# Fitting a helical minibinder to a glyoxalase-like domain protein

A surface that mixes hydrophobic and charged side chains poses a chemical problem: a binder has to cover the nonpolar groups without stripping water from charges that it cannot satisfy. The target here, a glyoxalase-like domain protein from Actinomycetes, presented such a surface across several strands and their neighboring loops. The binder was a two-helix minibinder of 72 residues.

Target sequence: MIGLSVDSLGDRRTLVPIKQLDNIGIAVKDVRRAAEFFRDKVGLPVELSLAGEPPSAQVTTGSQYLYVFEVKSSAAAAERHSDLIGNPPGFDHVSFTVDNVDQTYRELRDRGVAFDSEPVTEEAWGIRMAGFRDPEDNSYFLVQTLAPQ

Starting binder sequence: MAGLTPEEKYQKQMYQYYTLLLETIIRIMGAERRLRESGDERERERLRRKLRHLYRRERIVIRLIEEEEAAH

Structure prediction before any mutation:
Amino acid sequence: MIGLSVDSLGDRRTLVPIKQLDNIGIAVKDVRRAAEFFRDKVGLPVELSLAGEPPSAQVTTGSQYLYVFEVKSSAAAAERHSDLIGNPPGFDHVSFTVDNVDQTYRELRDRGVAFDSEPVTEEAWGIRMAGFRDPEDNSYFLVQTLAPQ
Amino acid sequence: MAGLTPEEKYQKQMYQYYTLLLETIIRIMGAERRLRESGDERERERLRRKLRHLYRRERIVIRLIEEEEAAH
């Protein structure tokens, strides 16, 4: 099957063997708590399946999703820290594009999401970001590209 | 995909560096706040170690930005 990619990098119609990210798998200790966090506090659509093996949740984010699944393998796993330095090598964070970081920050904070700081801007490159953690201390960022001036 | 022009490569690289810099700054601010708020000396020592590493990473990323600008 030949897929055609259209657009954002200059209208070239080429075959691209890898099209886009489909999902990211996230192993967690408590999938219900993770699902409730994404659904109730972050505000993303979530399908929770506790009867499956493993118990899992699918968290929809645009055309992609997070596949969150419960693991019982807690032995010897290093305790995860919210910062980069203390974690074992591996995936570090997930970033979400948002239209308005300030509005999203306020809404999520008011729902009880733990943010590292207020949003911060890099003016030279027009980037505004905020960082938060889930109940298992995984890191996430909100990213807004500011309009050129 | 045909290759990116030199200017397009520069723009993508700088966007990546500045994104990484912002992520680092955000984590520094969170760790500094936690350190101010913590009364537990073990937690405070962990936070000091994390901040030392984050400040080092900040310096490295700033140097990468400066080197890329000079080469452009």

All structures and binding effects described here were computed, and none was measured. Each mutant carried one or more swaps and was compared with the baseline, the best design up to that point.

## Helix 1 across the target's strands

The swap M29→L, in helix 1, was favored by the calculation. Methionine had touched the target's S117 and V120, whereas leucine reached only S117, so the contacts did not explain the gain. Possibly the less flexible leucine gave up less freedom on binding. This mutant became the baseline.

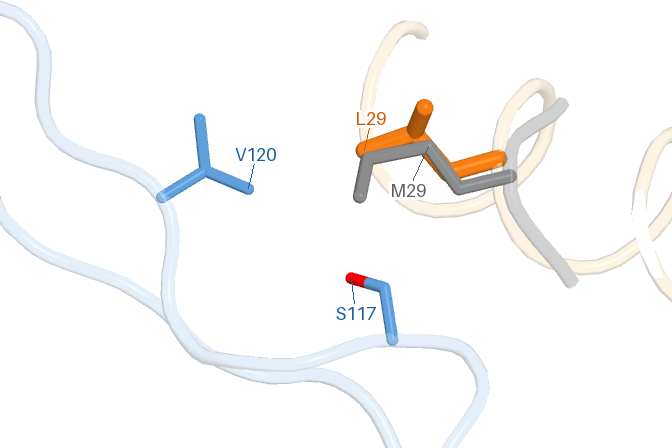
The M29→L swap, with the old side chain in gray, the new one in orange and target residues S117 and V120 in blue. These views use one predicted model apiece and draw its polar contacts as dashes; the discussion ignores those that don't recur across predictions.

With Y15→K and R27→M, predicted binding was reduced. Lysine kept tyrosine's contact with target I127 and added W125. Methionine stayed against target F141 but lacked both arginine's salt bridge to D92 and its like-charge approach to R133. The binder also shifted, forming salt bridges elsewhere while its T19 and I26 left target M129 and A130, respectively. Neither swap could be blamed alone, and both were dropped.

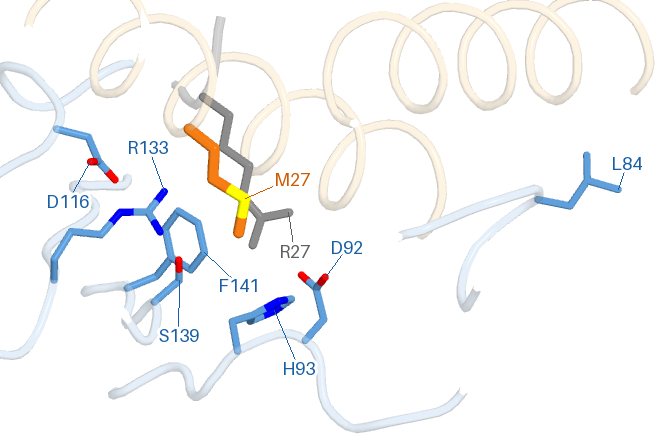
The R27→M swap near target residues including D92, R133 and F141.

Combining T19→S in helix 1 with H53→Y in helix 2 left predicted binding essentially unchanged. Threonine had rested on target M129, while serine, a methyl group smaller, only grazed M129 and I127. Tyrosine reached target L84 and I85, where histidine had made no steady contact in the baseline. A loss and a gain may have canceled, and the baseline stood.

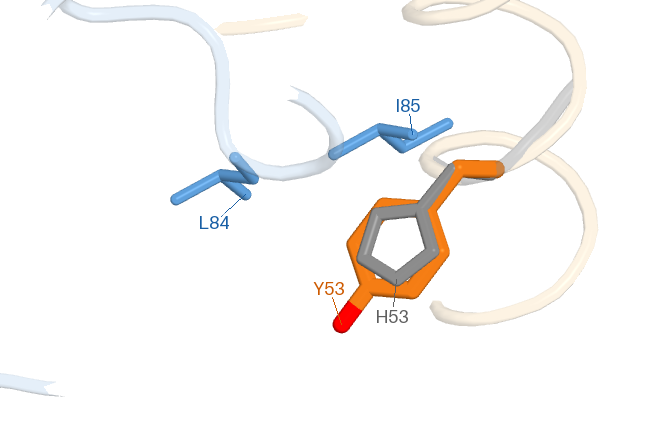
The H53→Y swap beside target L84 and I85.

The mutant with Y18→M and E23→P was predicted to destabilize the complex. M18 retained tyrosine's contacts with target E122 and W125 and added I127. P23 still touched target M129 and F141 but lost glutamate's hydrogen bond to H93, and the binder's T19 and L22 also lost contacts. Proline lacks the backbone NH that a helix relies on, making it the likelier culprit, though it was not tested alone. Neither swap was kept.

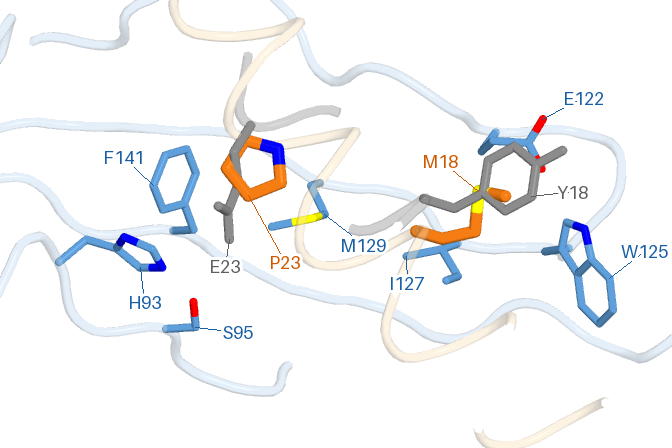
The Y18→M and E23→P swaps with target H93, E122, W125, I127, M129 and F141.

Together, Y18→I, E23→M and R27→M were predicted to stabilize the complex. Isoleucine added target I127 to the E122 and W125 contacts of tyrosine. M23 replaced the hydrogen bond to target H93 with packing against that residue, and still met M129 and F141. M27 lay against target L84 and F141, giving up arginine's salt bridge to D92 along with its proximity to the positive R133. On helix 2, L54 gained contact with target I85.

Nonpolar side chains plausibly suited the patch around target F141 because they were cheaper to bury than charged ones. No single swap could take the credit, however, and R27→M had also appeared in a disfavored mutant. All three entered the baseline.

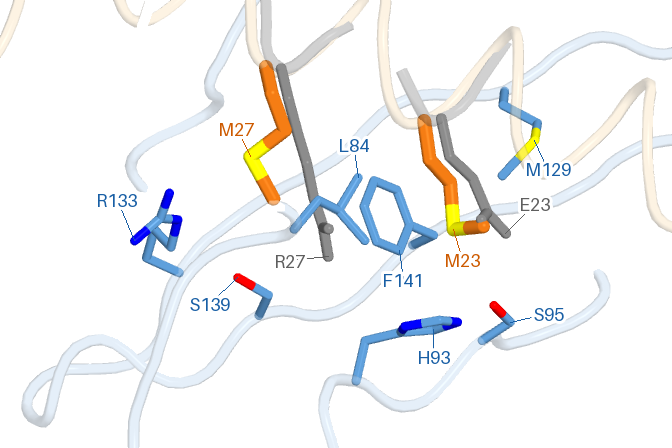
The R27→M and E23→M swaps facing target L84, H93, M129, R133 and F141.

## The polar rim and the hydrophobic center

The pair R33→K and K50→M was predicted to be tolerated, with no clear gain. Lysine did not reproduce arginine's hydrogen bond to the backbone of target D116. M50 still touched target D83, but the salt bridge to it disappeared, as did a like-charge approach to R133. These polar interactions may have been worth little on balance, as is common where water competes for them. The baseline was retained.

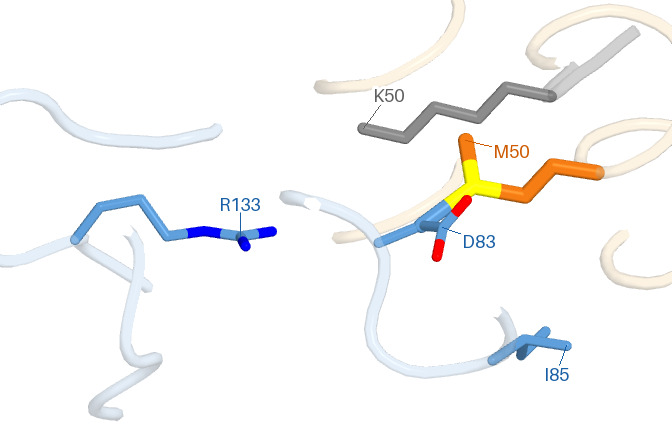
The K50→M swap near target D83, I85 and R133.

A mutant carrying I18→R, M23→L and L29→R was strongly disfavored by the calculation and was discarded. In the baseline, I18 had met target E122, W125 and I127, M23 had met H93, M129 and F141, and L29 had touched S117. The mutant could not be placed reliably on the target, so there were no new contacts to interpret. Putting two arginines at nonpolar contact positions was a plausible cause, but the leucine could also have contributed.

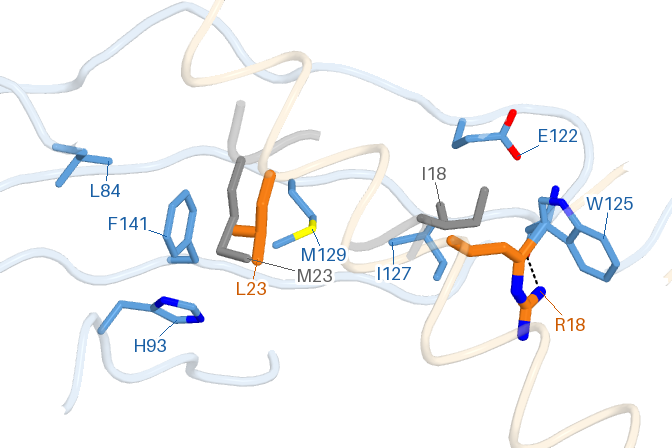
The M23→L and I18→R swaps with target H93, E122, W125, I127, M129 and F141.

On its own, M23→F reduced predicted binding. Phenylalanine touched the same target residues as methionine, H93, M129 and F141, while the binder's L54 lost contact with target I85. Hydrophobicity alone was apparently not enough here: a rigid ring may have fitted less well than a slender, flexible chain. M23 stayed.

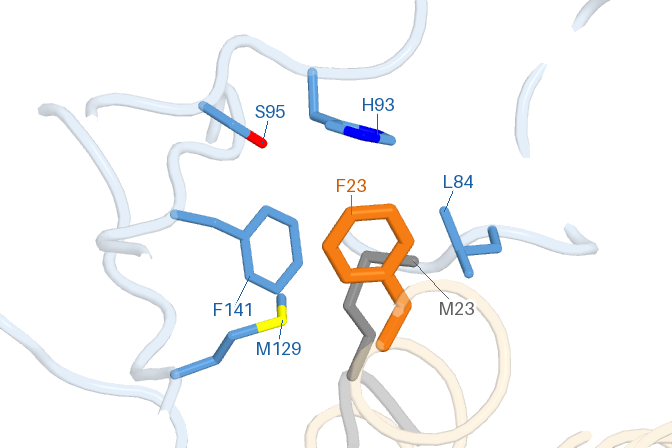
The M23→F swap against target H93, M129 and F141.

The L22→W mutant was expected to be a much weaker binder. Leucine had sat among target V120, E122, I127 and M129. Tryptophan lost I127, and the whole binder moved, separating its Y10, I18 and T19 from target W125, I127 and M129, respectively. New salt bridges to target D92 and D137 did not compensate. The indole was probably too large for the space, and L22 was kept.

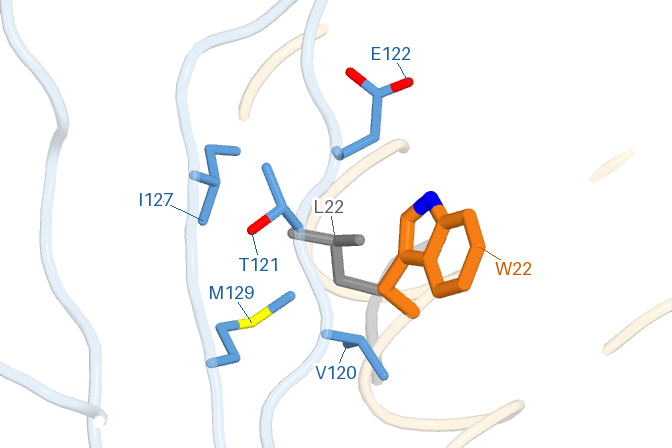
The L22→W swap among target V120, T121, E122, I127 and M129.

The calculation disfavored M23→Y. Tyrosine made a hydrogen bond to target D92 and kept F141, but gave up methionine's contacts with H93 and M129. The backbone hydrogen bond between binder G30 and target D116 was also lost. As with phenylalanine, an aromatic ring seemed a poor match for this position, even with a polar partner for its hydroxyl. The baseline again kept methionine.

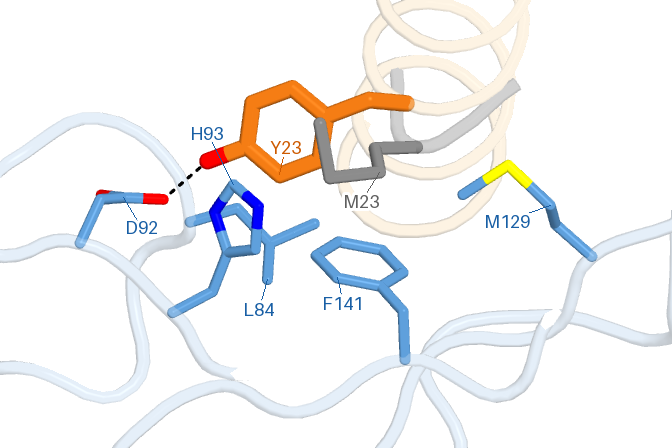
The M23→Y swap with target D92, H93, M129 and F141.

## Helix 2 and the binder's periphery

Predicted binding was about the same after R33→F and H53→R. Phenylalanine found no steady partner in place of arginine's hydrogen bond to target D116, and the binder's G30 lost its backbone bond to that residue too. R53 exchanged histidine's contact with target I85 for a salt bridge to D83. The rim seemed to accept varied chemistry, and neither swap was carried forward.

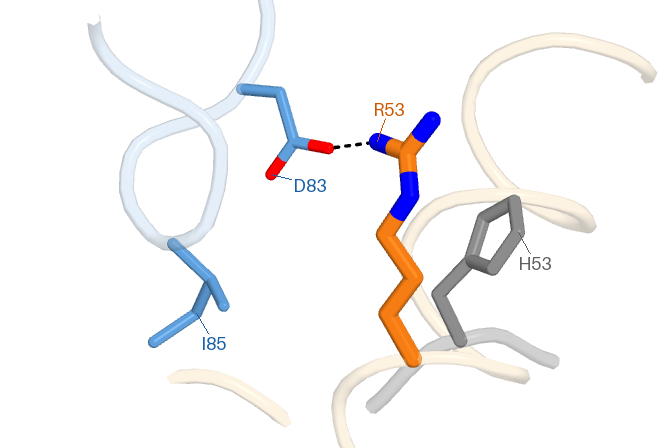
The H53→R swap beside target D83 and I85.

The combination of L20→V and L54→F was predicted to be advantageous. Position 20 made no steady target contact before or after. At position 54, leucine had touched only target I85, whereas phenylalanine spanned D83 and I85. Elsewhere, binder M23 gained target L84 and binder E69 formed a hydrogen bond to target W125. The binder's G30 lost its backbone bond, and its K50 no longer pressed against target D83 or lay near R133.

Broader coverage of this target loop by the ring was a reasonable explanation, although an indirect effect of V20 could not be excluded. Both swaps joined the baseline.

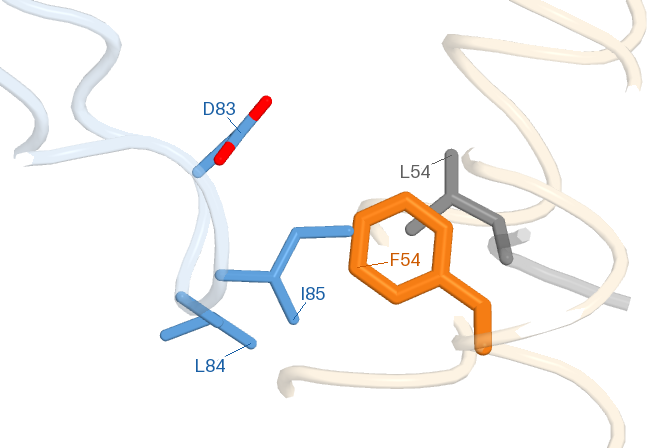
The L54→F swap next to target D83, L84 and I85.

The swap L4→F made no appreciable difference to predicted binding. In this loop near the binder's N terminus, neither side chain held a steady contact with the target, so the larger ring presumably had nothing to cover. It was not adopted.

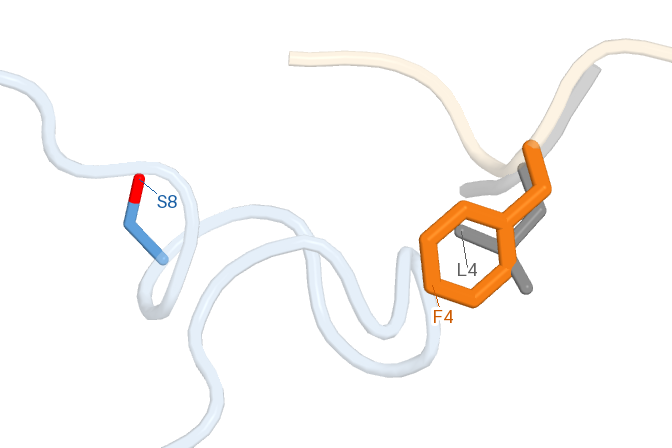
The binder's L4→F swap, shown with target S8.

## Along helix 1, between target W125 and L84

Introducing I18→K with T19→N was predicted to be severely damaging. Lysine kept only W125 of isoleucine's target partners, losing E122 and I127. Asparagine merely brushed target I127 and M129, where threonine had rested against M129. Target W125 also lost the binder's Y10, Q11 and M14, meeting its L21 and I65 instead. More polar side chains probably suited this largely nonpolar stretch poorly, though their separate effects were unknown. Both were rejected.

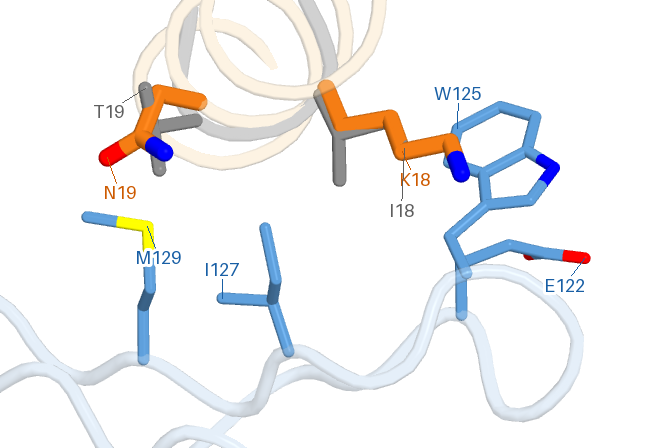
The I18→K and T19→N swaps near target E122, W125, I127 and M129.

The mutant with E8→D, I26→L and L29→P was expected to be a weaker binder and was set aside. Position 8 had no steady target contact in either form. L26 kept target V120, M129, A130 and F141, but traded contact with D116 for a backbone hydrogen bond to S117. P29 touched target S117 as leucine had, while binder R33 lost its bond to target D116. Either helix distortion by proline or the altered branching at position 26 could have been responsible.

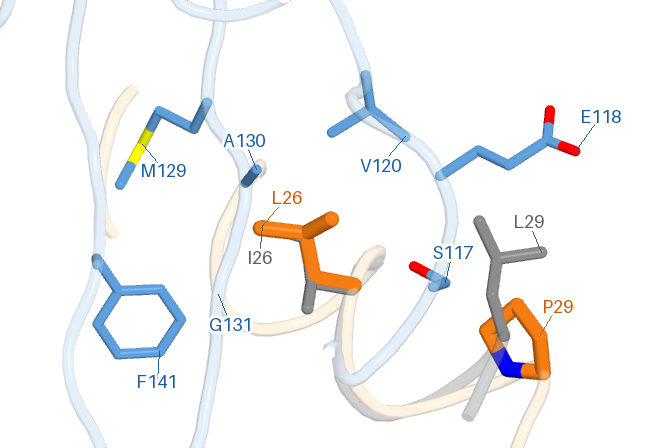
The I26→L and L29→P swaps with target S117, V120, M129, A130 and F141.

The swaps K9→R, Q11→E and V61→I were together predicted to be tolerated, without improving on the baseline. Positions 9 and 61 had no steady target partner before or after. Glutamine had leaned on target W125, which glutamate only skimmed, suggesting that this particular contact mattered little. None was retained.

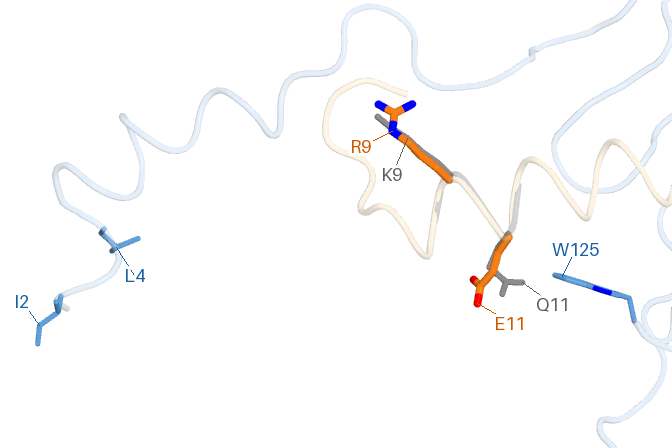
The binder's Q11→E and K9→R swaps, shown with target I2, L4 and W125.

With I25→V, predicted binding was effectively unchanged. The shorter valine scarcely reached target V120, which isoleucine had contacted, and binder K50 settled back against target D83. Position 25 appeared to be a minor contributor, and the baseline kept isoleucine.

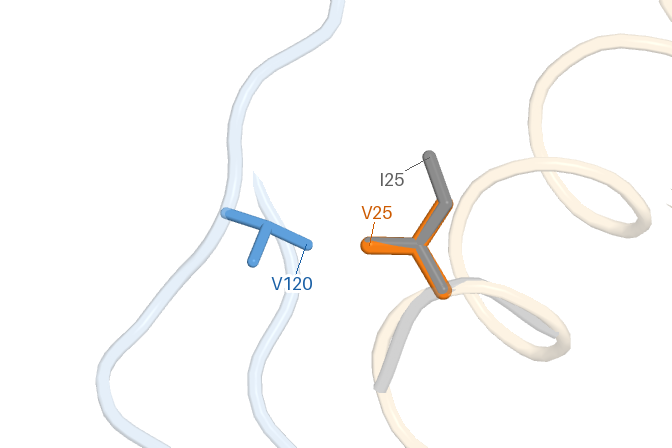
The I25→V swap beside target V120.

Making Y15→W, L22→I and M23→I together sharply reduced predicted binding. Tryptophan kept target I127 and added T145, but I22 lost target T121 and I23 lost target H93. The binder's M27 also left target L84, and the hydrogen bonds from its R33 and E69 disappeared. Isoleucine branches close to the backbone, so two in succession may have kept the helix from seating properly, although the tryptophan could have shared the blame. The mutant was not taken forward.

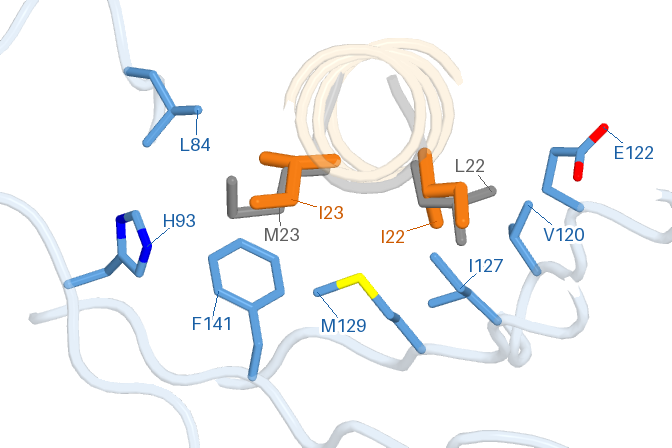
The L22→I and M23→I swaps facing target L84, H93, V120, I127, M129 and F141.

The pair K12→N and T24→K was disfavored by the calculation. Neither residue at position 12 steadily contacted the target. T24 had lightly touched target L84, whereas lysine had no steady partner, and the neighboring binder M23 lost L84 as well. A disturbance near that leucine was possible, but such small contact changes did not firmly explain the result. The baseline remained.

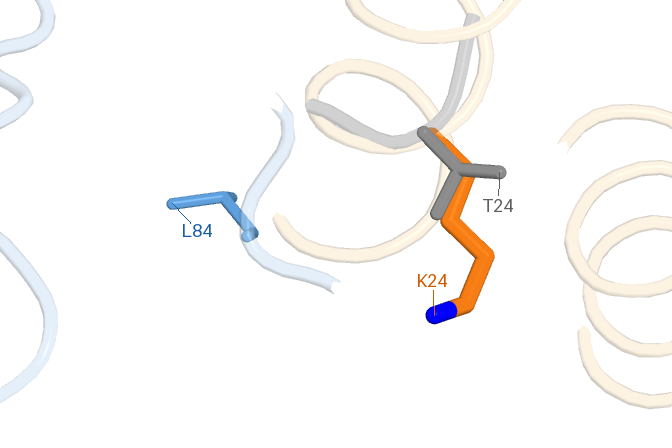
The T24→K swap near target L84.

## The interface as a whole

The best design was the baseline established by L20→V and L54→F, which also carried Y18→I, E23→M, R27→M and M29→L. It was expected to be a far stronger binder than the starting design, and its interface was modelled with confidence.

Final binder sequence: MAGLTPEEKYQKQMYQYITVLLMTIIMILGAERRLRESGDERERERLRRKLRHFYRRERIVIRLIEEEEAAH

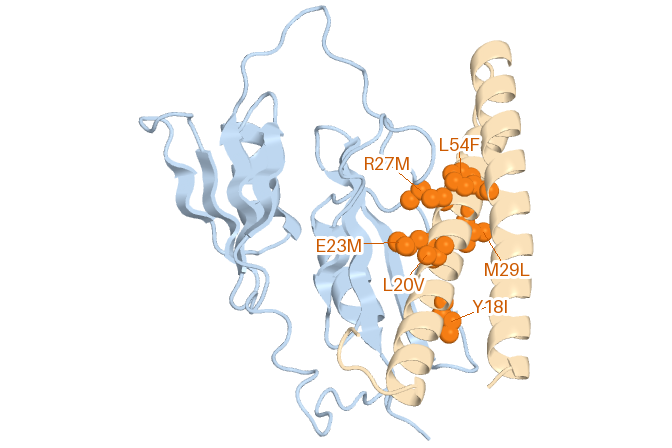
The whole final complex, with the target in pale blue, the binder in pale orange and side chains that differ from the start as orange spheres.

The predictions favored a nonpolar face on helix 1, built from I18, L22, M23, I26 and M27 and covering the target from W125 and I127 across V120 and M129 to F141 and L84. The clearest preferences came from single swaps: leucine over tryptophan at binder position 22, flexible methionine over phenylalanine or tyrosine at 23, and leucine over methionine at 29. Support for isoleucine at 18 and 26, methionine at 27 and phenylalanine at 54, against target D83 and I85, came only from combined swaps.

Peripheral binder positions such as 33, 50 and 53 tolerated change, and new salt bridges or hydrogen bonds did not reliably improve predicted binding. The calculations argued against aromatic rings at 22 and 23 and, less directly, against proline within helix 1, positive charge at 18 and paired isoleucines at 22 and 23. What they favored at the center of this site was medium-sized hydrophobic side chains, matched in shape to the target's strands.